# Sequential replacements in a nanobody against an AbiTii domain-containing protein

The target was a bacterial AbiTii domain-containing protein, and the binder was a nanobody (VHH).

Target sequence: MNNNRQNERLLVASEARASRLSPEALRFLATSEYLGKQLLPEPDLEWSPVIIGLCKAAEVEIVNRLIRPLAQQTVSLDLKDDREDKDIGRVTTFCANPDSKPPELGAVAHFLRTVTHSKNRRSTSKLMLTFLDLASNWTGSQWILDPQGLQQVAAKLSTEFRNKAAHIDEMSKEDYRRCKELVIGSEGILWKLDISVEGLK

Starting binder sequence: QVQLQESGGGLVQAGGSLRLSCAASGTTSNIIEMGWYRQAPGKEREFVATITSDGTTDYADSVKGRFTISRDNAKNTVYLQMNSLKPEDTAVYYCAVDGGILSGPDYWGQGTQVTVSS

A model of the two together, with the target as the first chain:
């Protein structure tokens, strides 16, 4: 199968999938597109504002597709906070009160890693056991729970892009292209999330 | 939709040169940036060079001073002149159009193999 046929299929799929994004994620993407177009003729300018918007779109969709359904399944549970693990605590707090500030990308990445790699933490957590039960019914459960799937992309976005964009170091157009590929490329996180969680809508 | 066709790849000794071409066809009126990416076996695809329709260029640090990108806007064709080639330049080279974030998808060529022998 040649790339011209693949390109045609990606165009159609991308348009359909863009219509399935939340209004907030679309606003972050549209803002990033506007800024990126202003930066194209200015090769010496700094790209972190575009990258931050891409990362925020991913954060919104992860929370909406993974964490909000988890909160719905745990509303009747007496969840215990893990105060010594701030990232797990942020997810727990949000699930107990979904009107509160949602967890950031790094906290969700840490939560996913803990769920899949820490038997001790998992076995004593109503929240983590509920997440495993929930995710096992999703069509894309393998990608969501695989260390080389969602966990890797979320960790990469958090550490290589979002956190670096907040540092004094400048981010390049190449960093933008890498981030864009991870977020909205043909195998990007926004599209993989959409097809992976279809069973719970 | 846009179709991209690369040519000019091949086998060359270290220190040698190659010139890649990529012609864009189809609905090309909105192409503002074209470029080259490469992928070595077992590695992620990486940026090599881009050029905008007004001639602004950008290069990966690893190829600066050795590679030159140019563009013929009338033909919607970009060229990559690769000089002083090294074995680590061995990869499949892809021509690409950057479709932005929401304005359209990226378009990719089928790739052309460049092999640099030591």
């Amino acid at each position: 199968m040649n790339n011209n046929r693949q390109n045609e299929r990606l165009l159609v799929a991308s348009e359909a999938r863009a219509s399935r994004l939340s209004p907030e994620a679309l606003r972050f993407l549209a803002t990033s597109e506007y800024l990126g177009k202003q930066l194209l003729p200015e090769p010496d300018l700094e790209w972190s504002p575009v990258i931050i918007g891409l990362c925020k779109a991913a954060e919104v969709e992860i929370v909406n597709r993974l964490i909000r359904p988890l909160a719905q399944q745990t509303v009747s549970l007496d969840l215990k906070d893990d105060r010594e693990d701030k990232d797990i605590g942020r997810v727990t707090t949000f699930c107990a009160n979904p009107d509160s500030k949602p967890p950031e990308l790094g906290a969700v990445a840490h939560f996913l890693r803990t769920v899949t790699h820490s038997k001790n933490r998992r076995s004593t957590s109503k929240l983590m056991l509920t997440f495993l039960d929930l995710a096992s019914n999703w069509t894309g459960s393998q990608w969501i729970l695989d260390p080389q799937g969602l966990q890797q992309v979320a960790a990469k976005l958090s550490t290589e892009f979002r956190n670096k964009a907040a540092h004094i170091d400048e981010m390049s157009k190449e960093d933008y292209r890498r981030c864009k590929e991870l977020v909205i490329g043909s195998e990007g996180i926004l599209w993989k999330l959409d097809i992976s969680v279809e069973g719970l809508k | 939709q846009v179709q991209l066709q690369e040519s000019g790849g091949g086998l060359v000794q270290a220190g040698g040169s190659l010139r890649l071409s990529c012609a864009a066809s189809g609905t090309t009126s909105n192409i503002i940036e074209m470029g080259w990416y490469r992928q070595a076996p077992g590695k992620e695809r990486e940026f090599v060079a881009t050029i905008t329709s007004d001639g602004t260029t950008d290069y990966a640090d690893s190829v600066k001073g050795r590679f030159t990108i140019s563009r013929d806007n009338a033909k919607n064709t970009v060229y990559l002149q690769m000089n002083s080639l090294k074995p680590e330049d061995t990869a499949v080279y892809y021509c690409a159009v950057d479709g932005g974030i929401l304005s359209g998808p990226d378009y990719w060529g089928q790739g052309t193999q460049v092999t640099v022998s030591s």

All structures described here are computed models, and whether a replacement helped, hurt or made no difference to binding was likewise judged by computation, not by experiment.

## Trial 1: Asp58 to Glu

The first trial changed binder Asp58, in the second variable loop (CDR2), to Glu. Residues are numbered sequentially along each chain. The variant ranked worse than the starting design, which stayed the running best. The replacement kept the negative charge and lengthened the side chain by one carbon. Neither the starting design nor the variant had a reliably predicted placement on the target, so no contacts were available to explain the result.

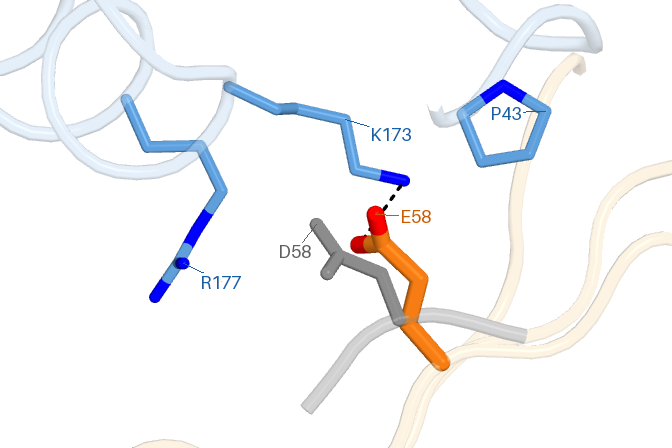
Close-up of binder Asp58 to Glu, with the old side chain in gray, the new one in orange and target Pro43, Lys173 and Arg177 in blue. Only one of the repeated predictions is pictured each time, with dashes for its possible hydrogen bonds; the text counts only contacts that most of the models share.

## Trial 2: Ile32 to Leu, Thr56 to Ser, Ser103 to Ala, Tyr107 to Asn

Four binder replacements were made together on the starting design: Ile32 to Leu in CDR1, Thr56 to Ser in CDR2, and Ser103 to Ala and Tyr107 to Asn in CDR3. Predicted affinity was higher, and the variant became the running best. It also had a confident modelled placement, which the starting design lacked. In it, binder Leu32 lay against target Lys37 and Leu40, and Ser56 against target Pro41. Ala103 made only slight contact with target Ala13, Ser14 and Glu33, while Asn107 had no lasting contact. With no dependable earlier pose for comparison, the gain could not be assigned to any one of the four.

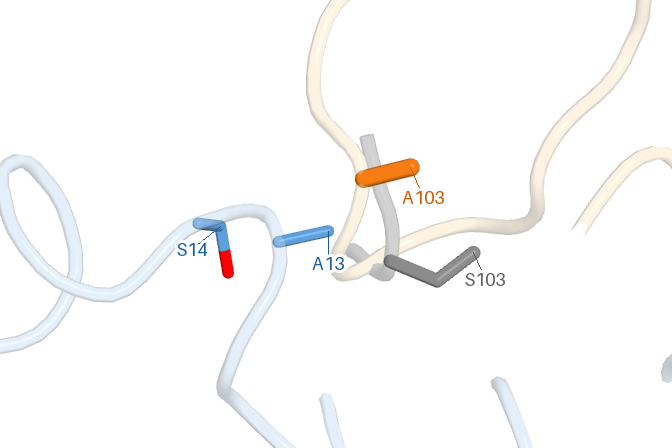
Close-up of binder Ser103 to Ala, with the old binder laid onto the new pose and target Ala13 and Ser14 drawn.

## Trial 3: Ser56 to Thr, Leu102 to Val

This trial paired Ser56 to Thr in CDR2 with Leu102 to Val in CDR3. The pair was predicted to be strongly damaging, and the running best was kept. In that design, binder Leu102 sat against target Leu10, Leu11, Leu29, Ala30 and Glu33, and its backbone hydrogen-bonded to target Ser14 and Glu33. Ser56 rested on target Pro41. The variant's placement was too uncertain to read contacts from. Valine is nonpolar too but smaller, so it may have filled the space among these target residues less well; the trial did not separate its effect from that of Thr56.

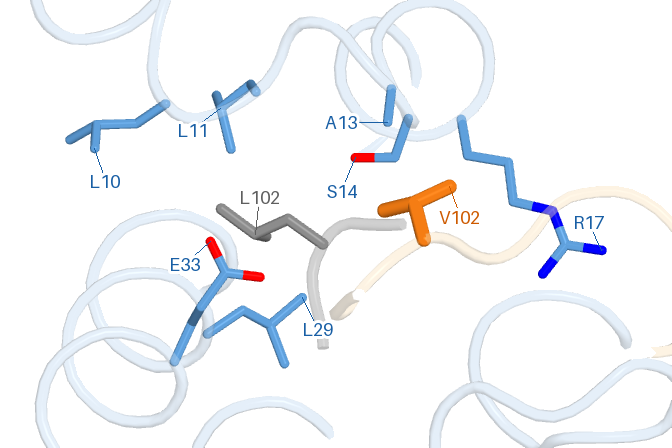
Close-up of binder Leu102 to Val, with the variant laid onto the earlier design's pose and target Leu10, Leu11, Leu29 and Glu33 among the residues drawn.

## Trial 4: Leu32 to Gln, Ser56 to Arg

Leu32 in CDR1 became Gln, and Ser56 in CDR2 became Arg. The modelled interaction became weaker, so the running best did not change. Before the replacements, binder Leu32 lay against target Lys37 and Leu40, and Ser56 against target Pro41. Neither new side chain could be placed with confidence. Polar Gln is probably a poorer partner for target Leu40 than Leu was, although the share owed to Arg56 is unknown.

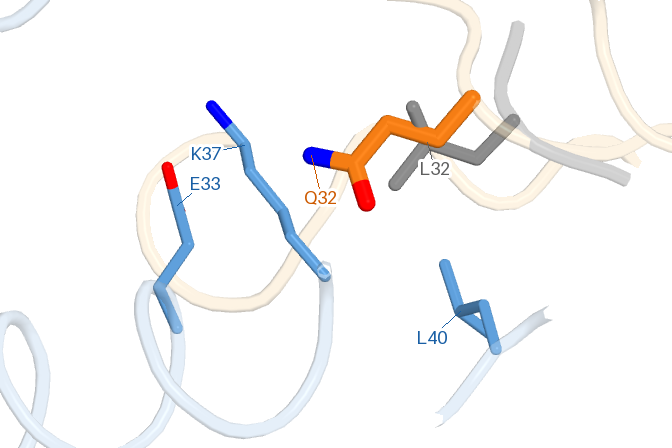
Close-up of binder Leu32 to Gln, with target Glu33, Lys37 and Leu40 drawn.

## Trial 5: Ile101 to Asn

A single replacement in CDR3 turned Ile101 into Asn. The variant ranked far worse, and the running best stood. Binder Ile101 had been in contact with target Leu29, Ser32, Glu33, Leu54 and Tyr176, and its backbone had hydrogen-bonded to target Glu33. No trustworthy pose was predicted for the Asn variant. A likely reason is that Asn put a polar group where a nonpolar side chain had met target Leu29 and Leu54.

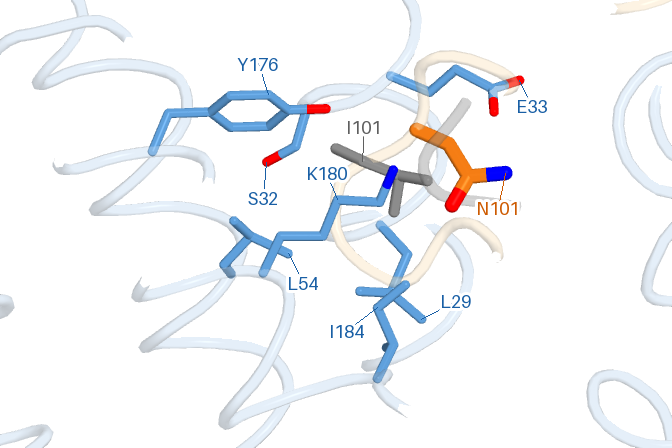
Close-up of binder Ile101 to Asn, with the variant laid onto the earlier design's pose and target Leu29, Glu33, Leu54 and Tyr176 among the residues drawn.

## Trial 6: Ile101 to Thr

The same CDR3 position was then changed from Ile to Thr, again alone. Predicted affinity was lower, though the drop was not described as large, and the running best was retained. The contacts at stake were those of Ile101 with target Leu29, Ser32, Glu33, Leu54 and Tyr176. Thr is branched like Ile but smaller and carries a hydroxyl group, so it probably offered less nonpolar surface to these residues. The variant's own contacts could not be read reliably.

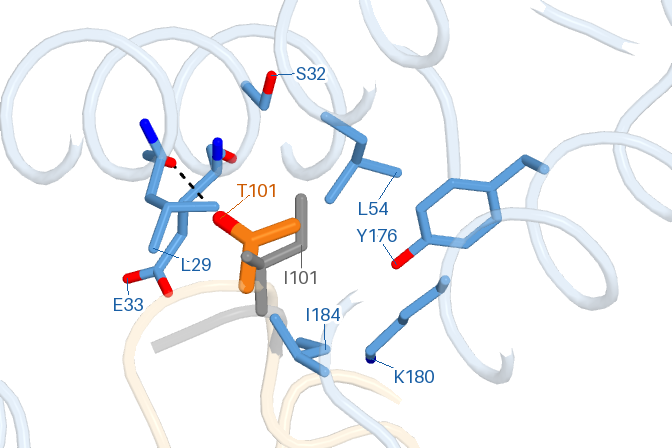
Close-up of binder Ile101 to Thr, with target Leu29, Glu33, Leu54 and Tyr176 among the residues drawn.

## Trial 7: Glu33 to Asp, Ser56 to Pro, Ile101 to Thr, Leu102 to Ile

Four binder positions changed at once: Glu33 to Asp in CDR1, Ser56 to Pro in CDR2, and Ile101 to Thr and Leu102 to Ile in CDR3. The modelled interface deteriorated severely, and the running best remained in place. Binder Glu33 had formed salt bridges with target Lys173 and Arg177. Ser56 had touched target Pro41, while Ile101 and Leu102 had covered the area around target Leu29 and Glu33. The variant had no dependable placement. Ile101 to Thr had ranked worse alone, but the larger fall could not be divided among the other three replacements.

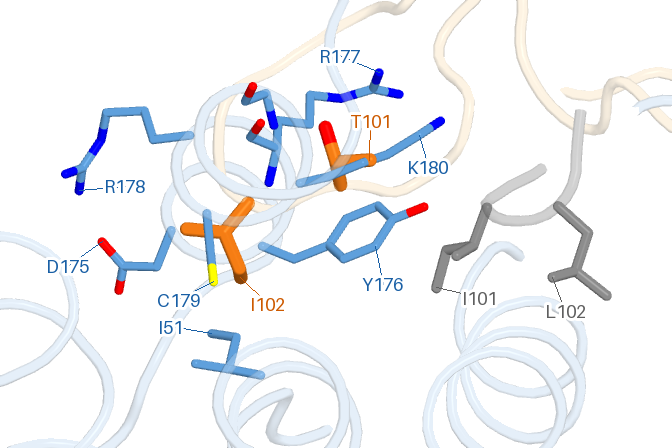
Close-up of binder Leu102 to Ile and Ile101 to Thr, with the variant laid onto the earlier design's pose and target Tyr176, Arg177 and Lys180 among the residues drawn.

## Trial 8: Pro105 to Arg

Pro105, in CDR3, was replaced by Arg. The variant ranked worse, leaving the running best as it was. Here the new side chain did have a readable position: Arg105 lay against target Gly185 and Ser186, just as Pro105 had. The listed contacts therefore do not explain the loss.

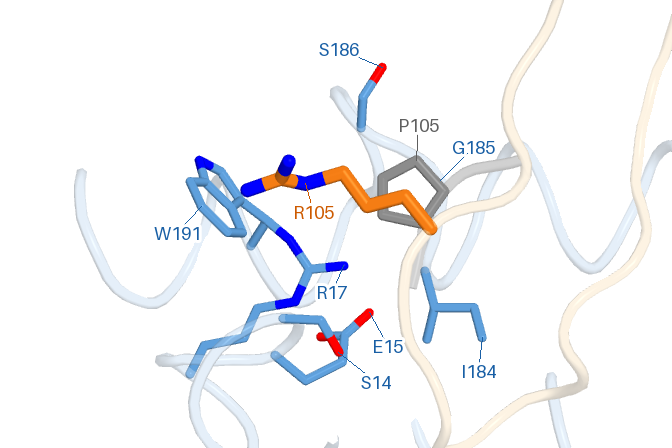
Close-up of binder Pro105 to Arg, with target Gly185 and Ser186 among the residues drawn.

## Trial 9: Leu32 to Tyr, Glu33 to Asp, Asp98 to Ser, Asp106 to Gly

This set comprised Leu32 to Tyr and Glu33 to Asp in CDR1, with Asp98 to Ser and Asp106 to Gly in CDR3. It was predicted to be highly damaging, and the running best was unchanged. Binder Asp98 and Asp106 had each formed a salt bridge with target Lys180, although Asp106 also sat near the like charge of target Glu181. Glu33 had paired with target Lys173 and Arg177, and Leu32 had rested on target Lys37 and Leu40. The variant gave no reliable pose. Removing two negative charges facing Lys180 probably contributed, but all four replacements were tested together.

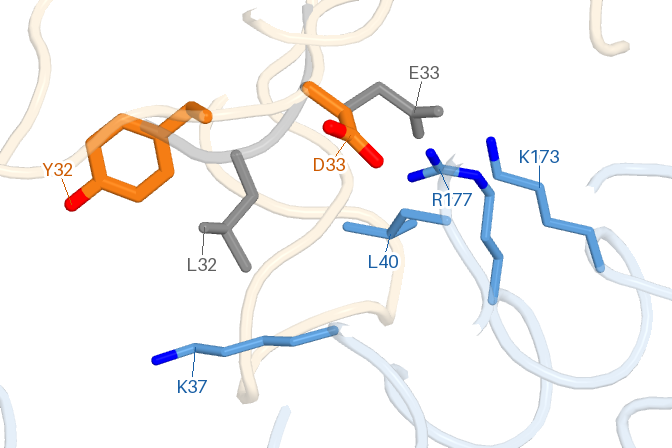
Close-up of binder Glu33 to Asp and Leu32 to Tyr, with the variant laid onto the earlier design's pose and target Lys37, Leu40, Lys173 and Arg177 drawn.

## Trial 10: Glu33 to Asn, Pro105 to Gln

Glu33 in CDR1 was changed to Asn, together with Pro105 to Gln in CDR3. The modelled interaction weakened greatly, and the running best was kept. Binder Glu33 had made salt bridges with target Lys173 and Arg177; neutral Asn cannot do so, which plausibly accounts for part of the loss. Pro105 had sat against target Gly185 and Ser186. No confident placement was available for either new side chain, and the two effects were not separated.

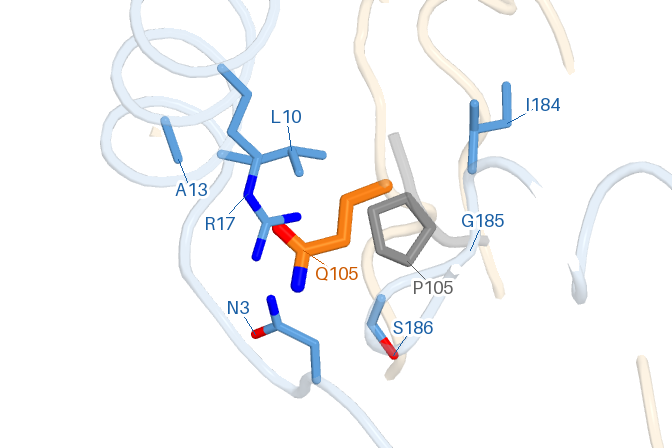
Close-up of binder Pro105 to Gln, with target Leu10, Gly185 and Ser186 among the residues drawn.

## Trial 11: Thr52 to Gly, Leu102 to Asn

Thr52 in CDR2 became Gly, and Leu102 in CDR3 became Asn. The variant ranked far worse than the running best, which stayed in place. Binder Thr52 had touched target Leu40, a contact that Gly has no side chain to reproduce. Leu102 had lain among target Leu10, Leu11, Leu29, Ala30 and Glu33. Polar Asn was probably ill suited to that largely nonpolar group, but the pairing leaves its share uncertain, and the variant's pose was unreliable.

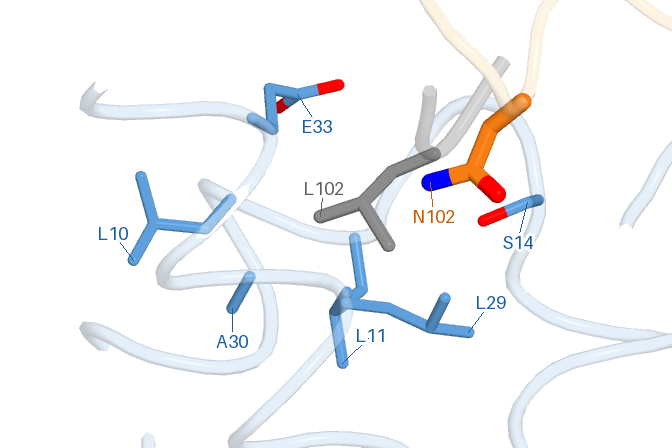
Close-up of binder Leu102 to Asn, with the variant laid onto the earlier design's pose and target Leu10, Leu11, Leu29 and Glu33 among the residues drawn.

## Trial 12: Thr50 to Gly

Thr50, in CDR2, was replaced by Gly on its own. The replacement was predicted to be advantageous, and the variant became the running best. Binder Thr50 had made only marginal contact with target Lys173 and Arg177, and Gly50 made none that lasted. Changes appeared elsewhere: binder Phe47 now lay against target Arg177, Asp58 formed a salt bridge with that same residue, and Ile101 reached target Lys180. A hydrogen bond from binder Tyr37 to target Arg177 was lost. The smaller residue may have left room for this rearrangement.

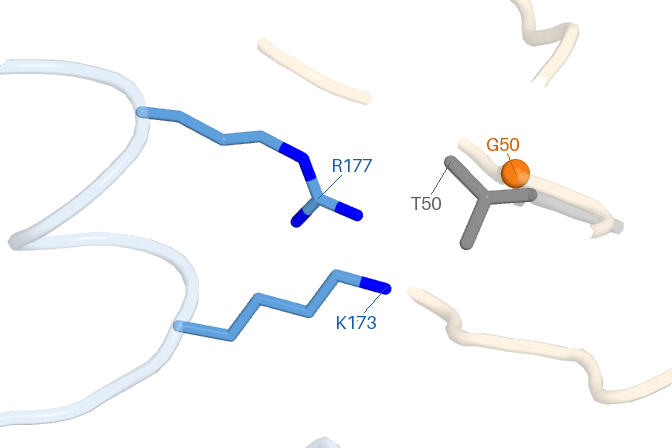
Close-up of binder Thr50 to Gly, with target Lys173 and Arg177 drawn.

## Trial 13: Thr27 to Trp, Gly100 to Trp, Leu102 to Glu, Pro105 to Leu

Four replacements were combined: Thr27 to Trp in CDR1, and Gly100 to Trp, Leu102 to Glu and Pro105 to Leu in CDR3. Predicted affinity was much lower, so the running best was retained. Binder Leu102 had been in contact with target Leu29, Ala30 and Glu33, and Pro105 with target Gly185 and Ser186. Gly100 had only grazed target Glu33 and Lys180, and Thr27 had no steady contact. Charged Glu102 was probably unfavorable beside target Leu29 and Ala30, yet no single replacement can be held responsible. The variant's placement was not dependable.

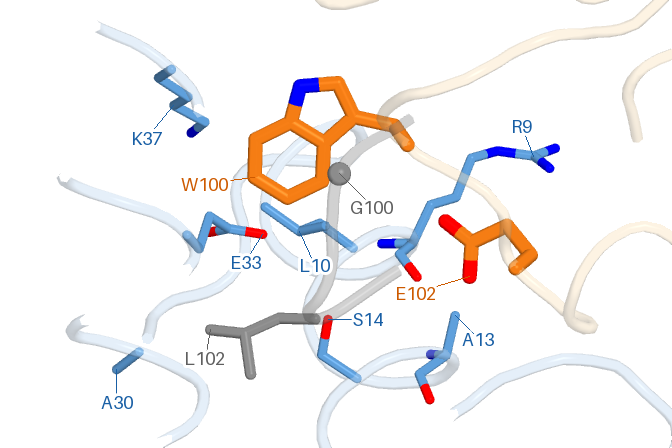
Close-up of binder Leu102 to Glu and Gly100 to Trp, with the variant laid onto the earlier design's pose and target Leu10, Ala30, Glu33 and Lys37 among the residues drawn.

## Trial 14: Ser53 to Arg, Gly99 to Arg

Two Arg residues were introduced, at Ser53 in CDR2 and Gly99 in CDR3. The variant ranked better and became the running best. Neither original residue had steady contact with the target. Arg53 still had none, and Arg99 made only slight contact with target Leu11. Other binder residues gained more: Pro105 now lay against target Leu10, while Trp108 touched target Asn3 and hydrogen-bonded through its backbone to target Asn7. The direct contacts of the new side chains do not explain the improvement, and the two replacements were not tested apart.

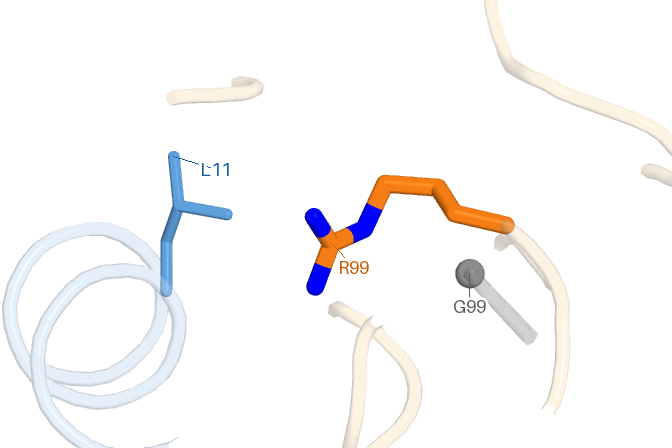
Close-up of binder Gly99 to Arg, with target Leu11 drawn.

## Trial 15: Asp54 to Glu

Asp54, in CDR2, was replaced by Glu. The replacement was predicted to be tolerated, with affinity about the same, and the running best was not displaced. Binder Asp54 had no steady target contact, and the longer Glu made only a faint one with target Pro41. The model also lost the contacts of binder Trp108 with target Asn3 and Asn7, and the backbone hydrogen bond from Gly109 to target Asn3. These losses had no clear counterpart in the ranking.

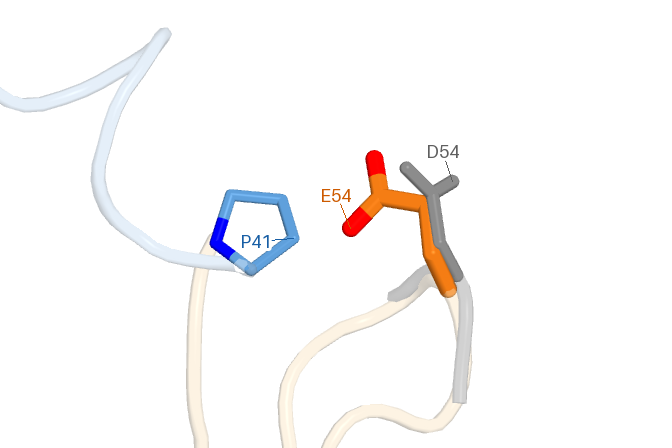
Close-up of binder Asp54 to Glu, with target Pro41 drawn.

## Trial 16: Thr57 to Phe

Thr57 in CDR2 became the much larger, aromatic Phe. The predicted effect was neutral, and the running best stayed as it was. Both Thr57 and Phe57 made only minor contact with target Pro43, so the added bulk gained little there. Three contacts disappeared elsewhere: the backbone hydrogen bond from binder Ala103 to target Ser14, Pro105 against target Leu10, and Trp108 against target Asn3. Again, the contacts alone do not show why the ranking held.

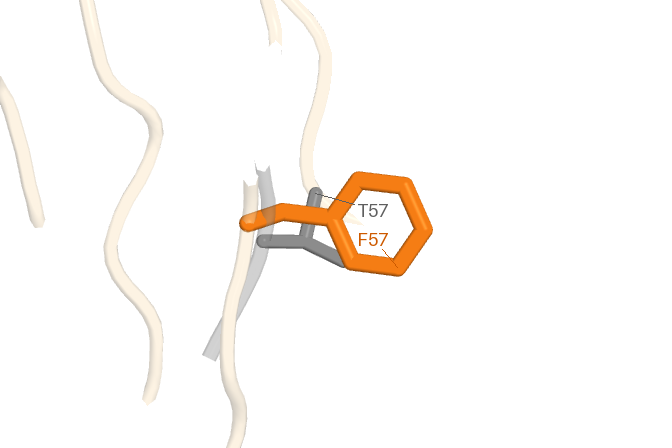
Close-up of binder Thr57 to Phe, with no target residue close enough to be drawn.

## Trial 17: Ile101 to Asp, Leu102 to Glu

Neighboring CDR3 residues both became acidic: Ile101 to Asp and Leu102 to Glu. The modelled interface deteriorated sharply, and the running best was kept. Binder Ile101 had met target Leu29, Ser32, Glu33, Leu54 and Lys180, while Leu102 had met target Leu29, Ala30 and Glu33. Both backbones had hydrogen-bonded to target Glu33. The new pose was not reliable. Placing charged groups beside target Leu29 and Leu54 was probably costly, though the two replacements were not separated.

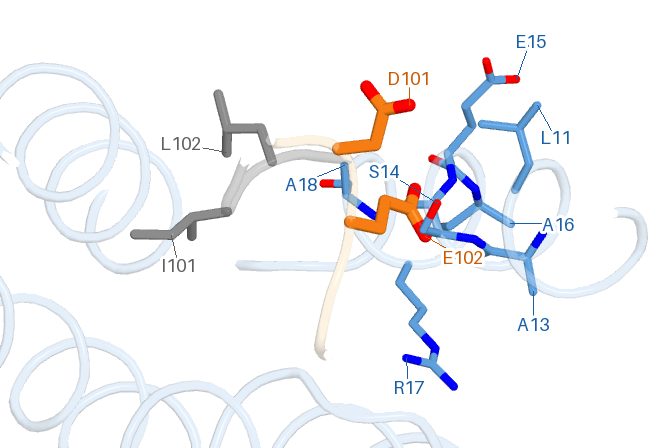
Close-up of binder Ile101 to Asp and Leu102 to Glu, with the variant laid onto the earlier design's pose and target Leu11, Ser14 and Arg17 among the residues drawn.

## Trial 18: Asp58 to Tyr, Ile101 to Lys

Asp58 in CDR2 became Tyr, and Ile101 in CDR3 became Lys. The pair ranked far worse, so the running best stood. Binder Asp58 had formed a salt bridge with target Arg177 and touched target Pro43; uncharged Tyr could not keep that salt bridge, a plausible part of the loss. Ile101 had been in contact with target Leu29, Ser32, Glu33, Leu54 and Lys180. The variant had no confident pose, and the trial did not show how much each replacement contributed.

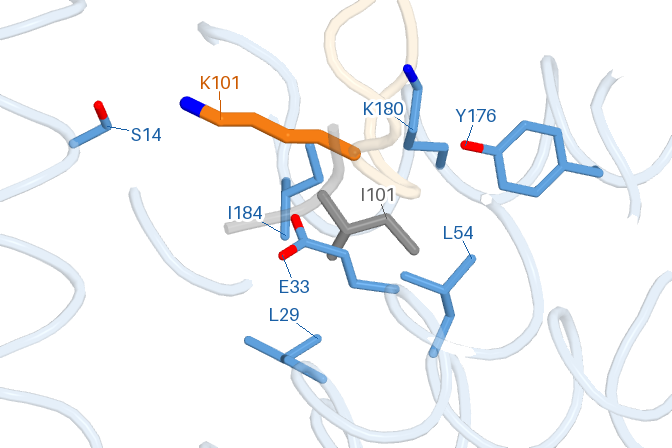
Close-up of binder Ile101 to Lys, with the variant laid onto the earlier design's pose and target Leu29, Glu33, Leu54 and Lys180 among the residues drawn.

## Final design

The overall best was the variant from Trial 14. It differed from the starting design by Ile32 to Leu, Thr50 to Gly, Ser53 to Arg, Thr56 to Ser, Gly99 to Arg, Ser103 to Ala and Tyr107 to Asn. It ranked far better than the start, and its modelled interface was confident.

Final binder sequence: QVQLQESGGGLVQAGGSLRLSCAASGTTSNILEMGWYRQAPGKEREFVAGITRDGSTDYADSVKGRFTISRDNAKNTVYLQMNSLKPEDTAVYYCAVDRGILAGPDNWGQGTQVTVSS

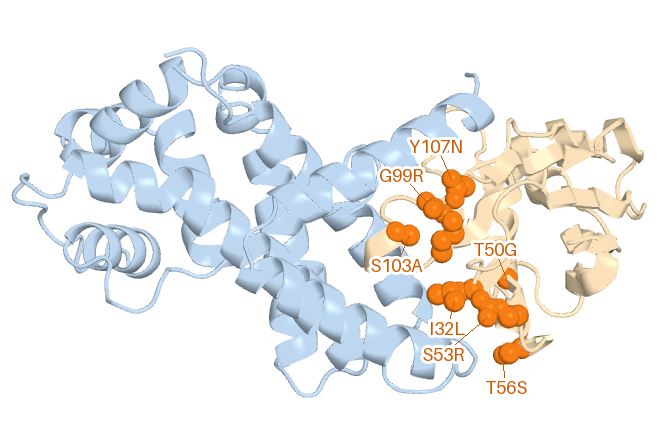
The whole final complex, with the target in pale blue, the binder in pale orange and the side chains that differ from the start as orange spheres.

## What this target wants from a binder

The predictions favor a nonpolar center in CDR3. Binder Ile101 met target Leu29 and Leu54, and every replacement tried there ranked worse, including Asn and Thr alone. Leu102 beside it appeared equally demanding: Val, Ile, Asn and Glu all accompanied large losses, though never in isolation. Nonpolar character alone may therefore not be enough at 102. Polar or charged side chains are best avoided at both positions.

Around that center, the predictions favor negative charge facing the target's basic residues. Binder Glu33 paired with target Lys173 and Arg177, Asp58 with Arg177, and Asp98 and Asp106 with Lys180. Replacing Glu33 with Asp or Asn always accompanied a large loss, but always alongside other changes. The evidence for Asp98 and Asp106 comes from one combined trial. At 58, even Glu ranked worse in the starting design, so charge alone may not suffice.

At the edges, Leu32 suited target Lys37 and Leu40, Ser56 suited Pro41, and Pro105 suited Leu10, Gly185 and Ser186. Replacing Pro105 with Arg ranked worse alone; the evidence against changing Leu32 or Ser56 in the running best comes only from combinations. A small residue at 50 was favored, as was the Arg pair at 53 and 99, for reasons the contacts leave open. Positions 54 and 57 tolerated the single replacements tried, which makes them reasonable places for further variation.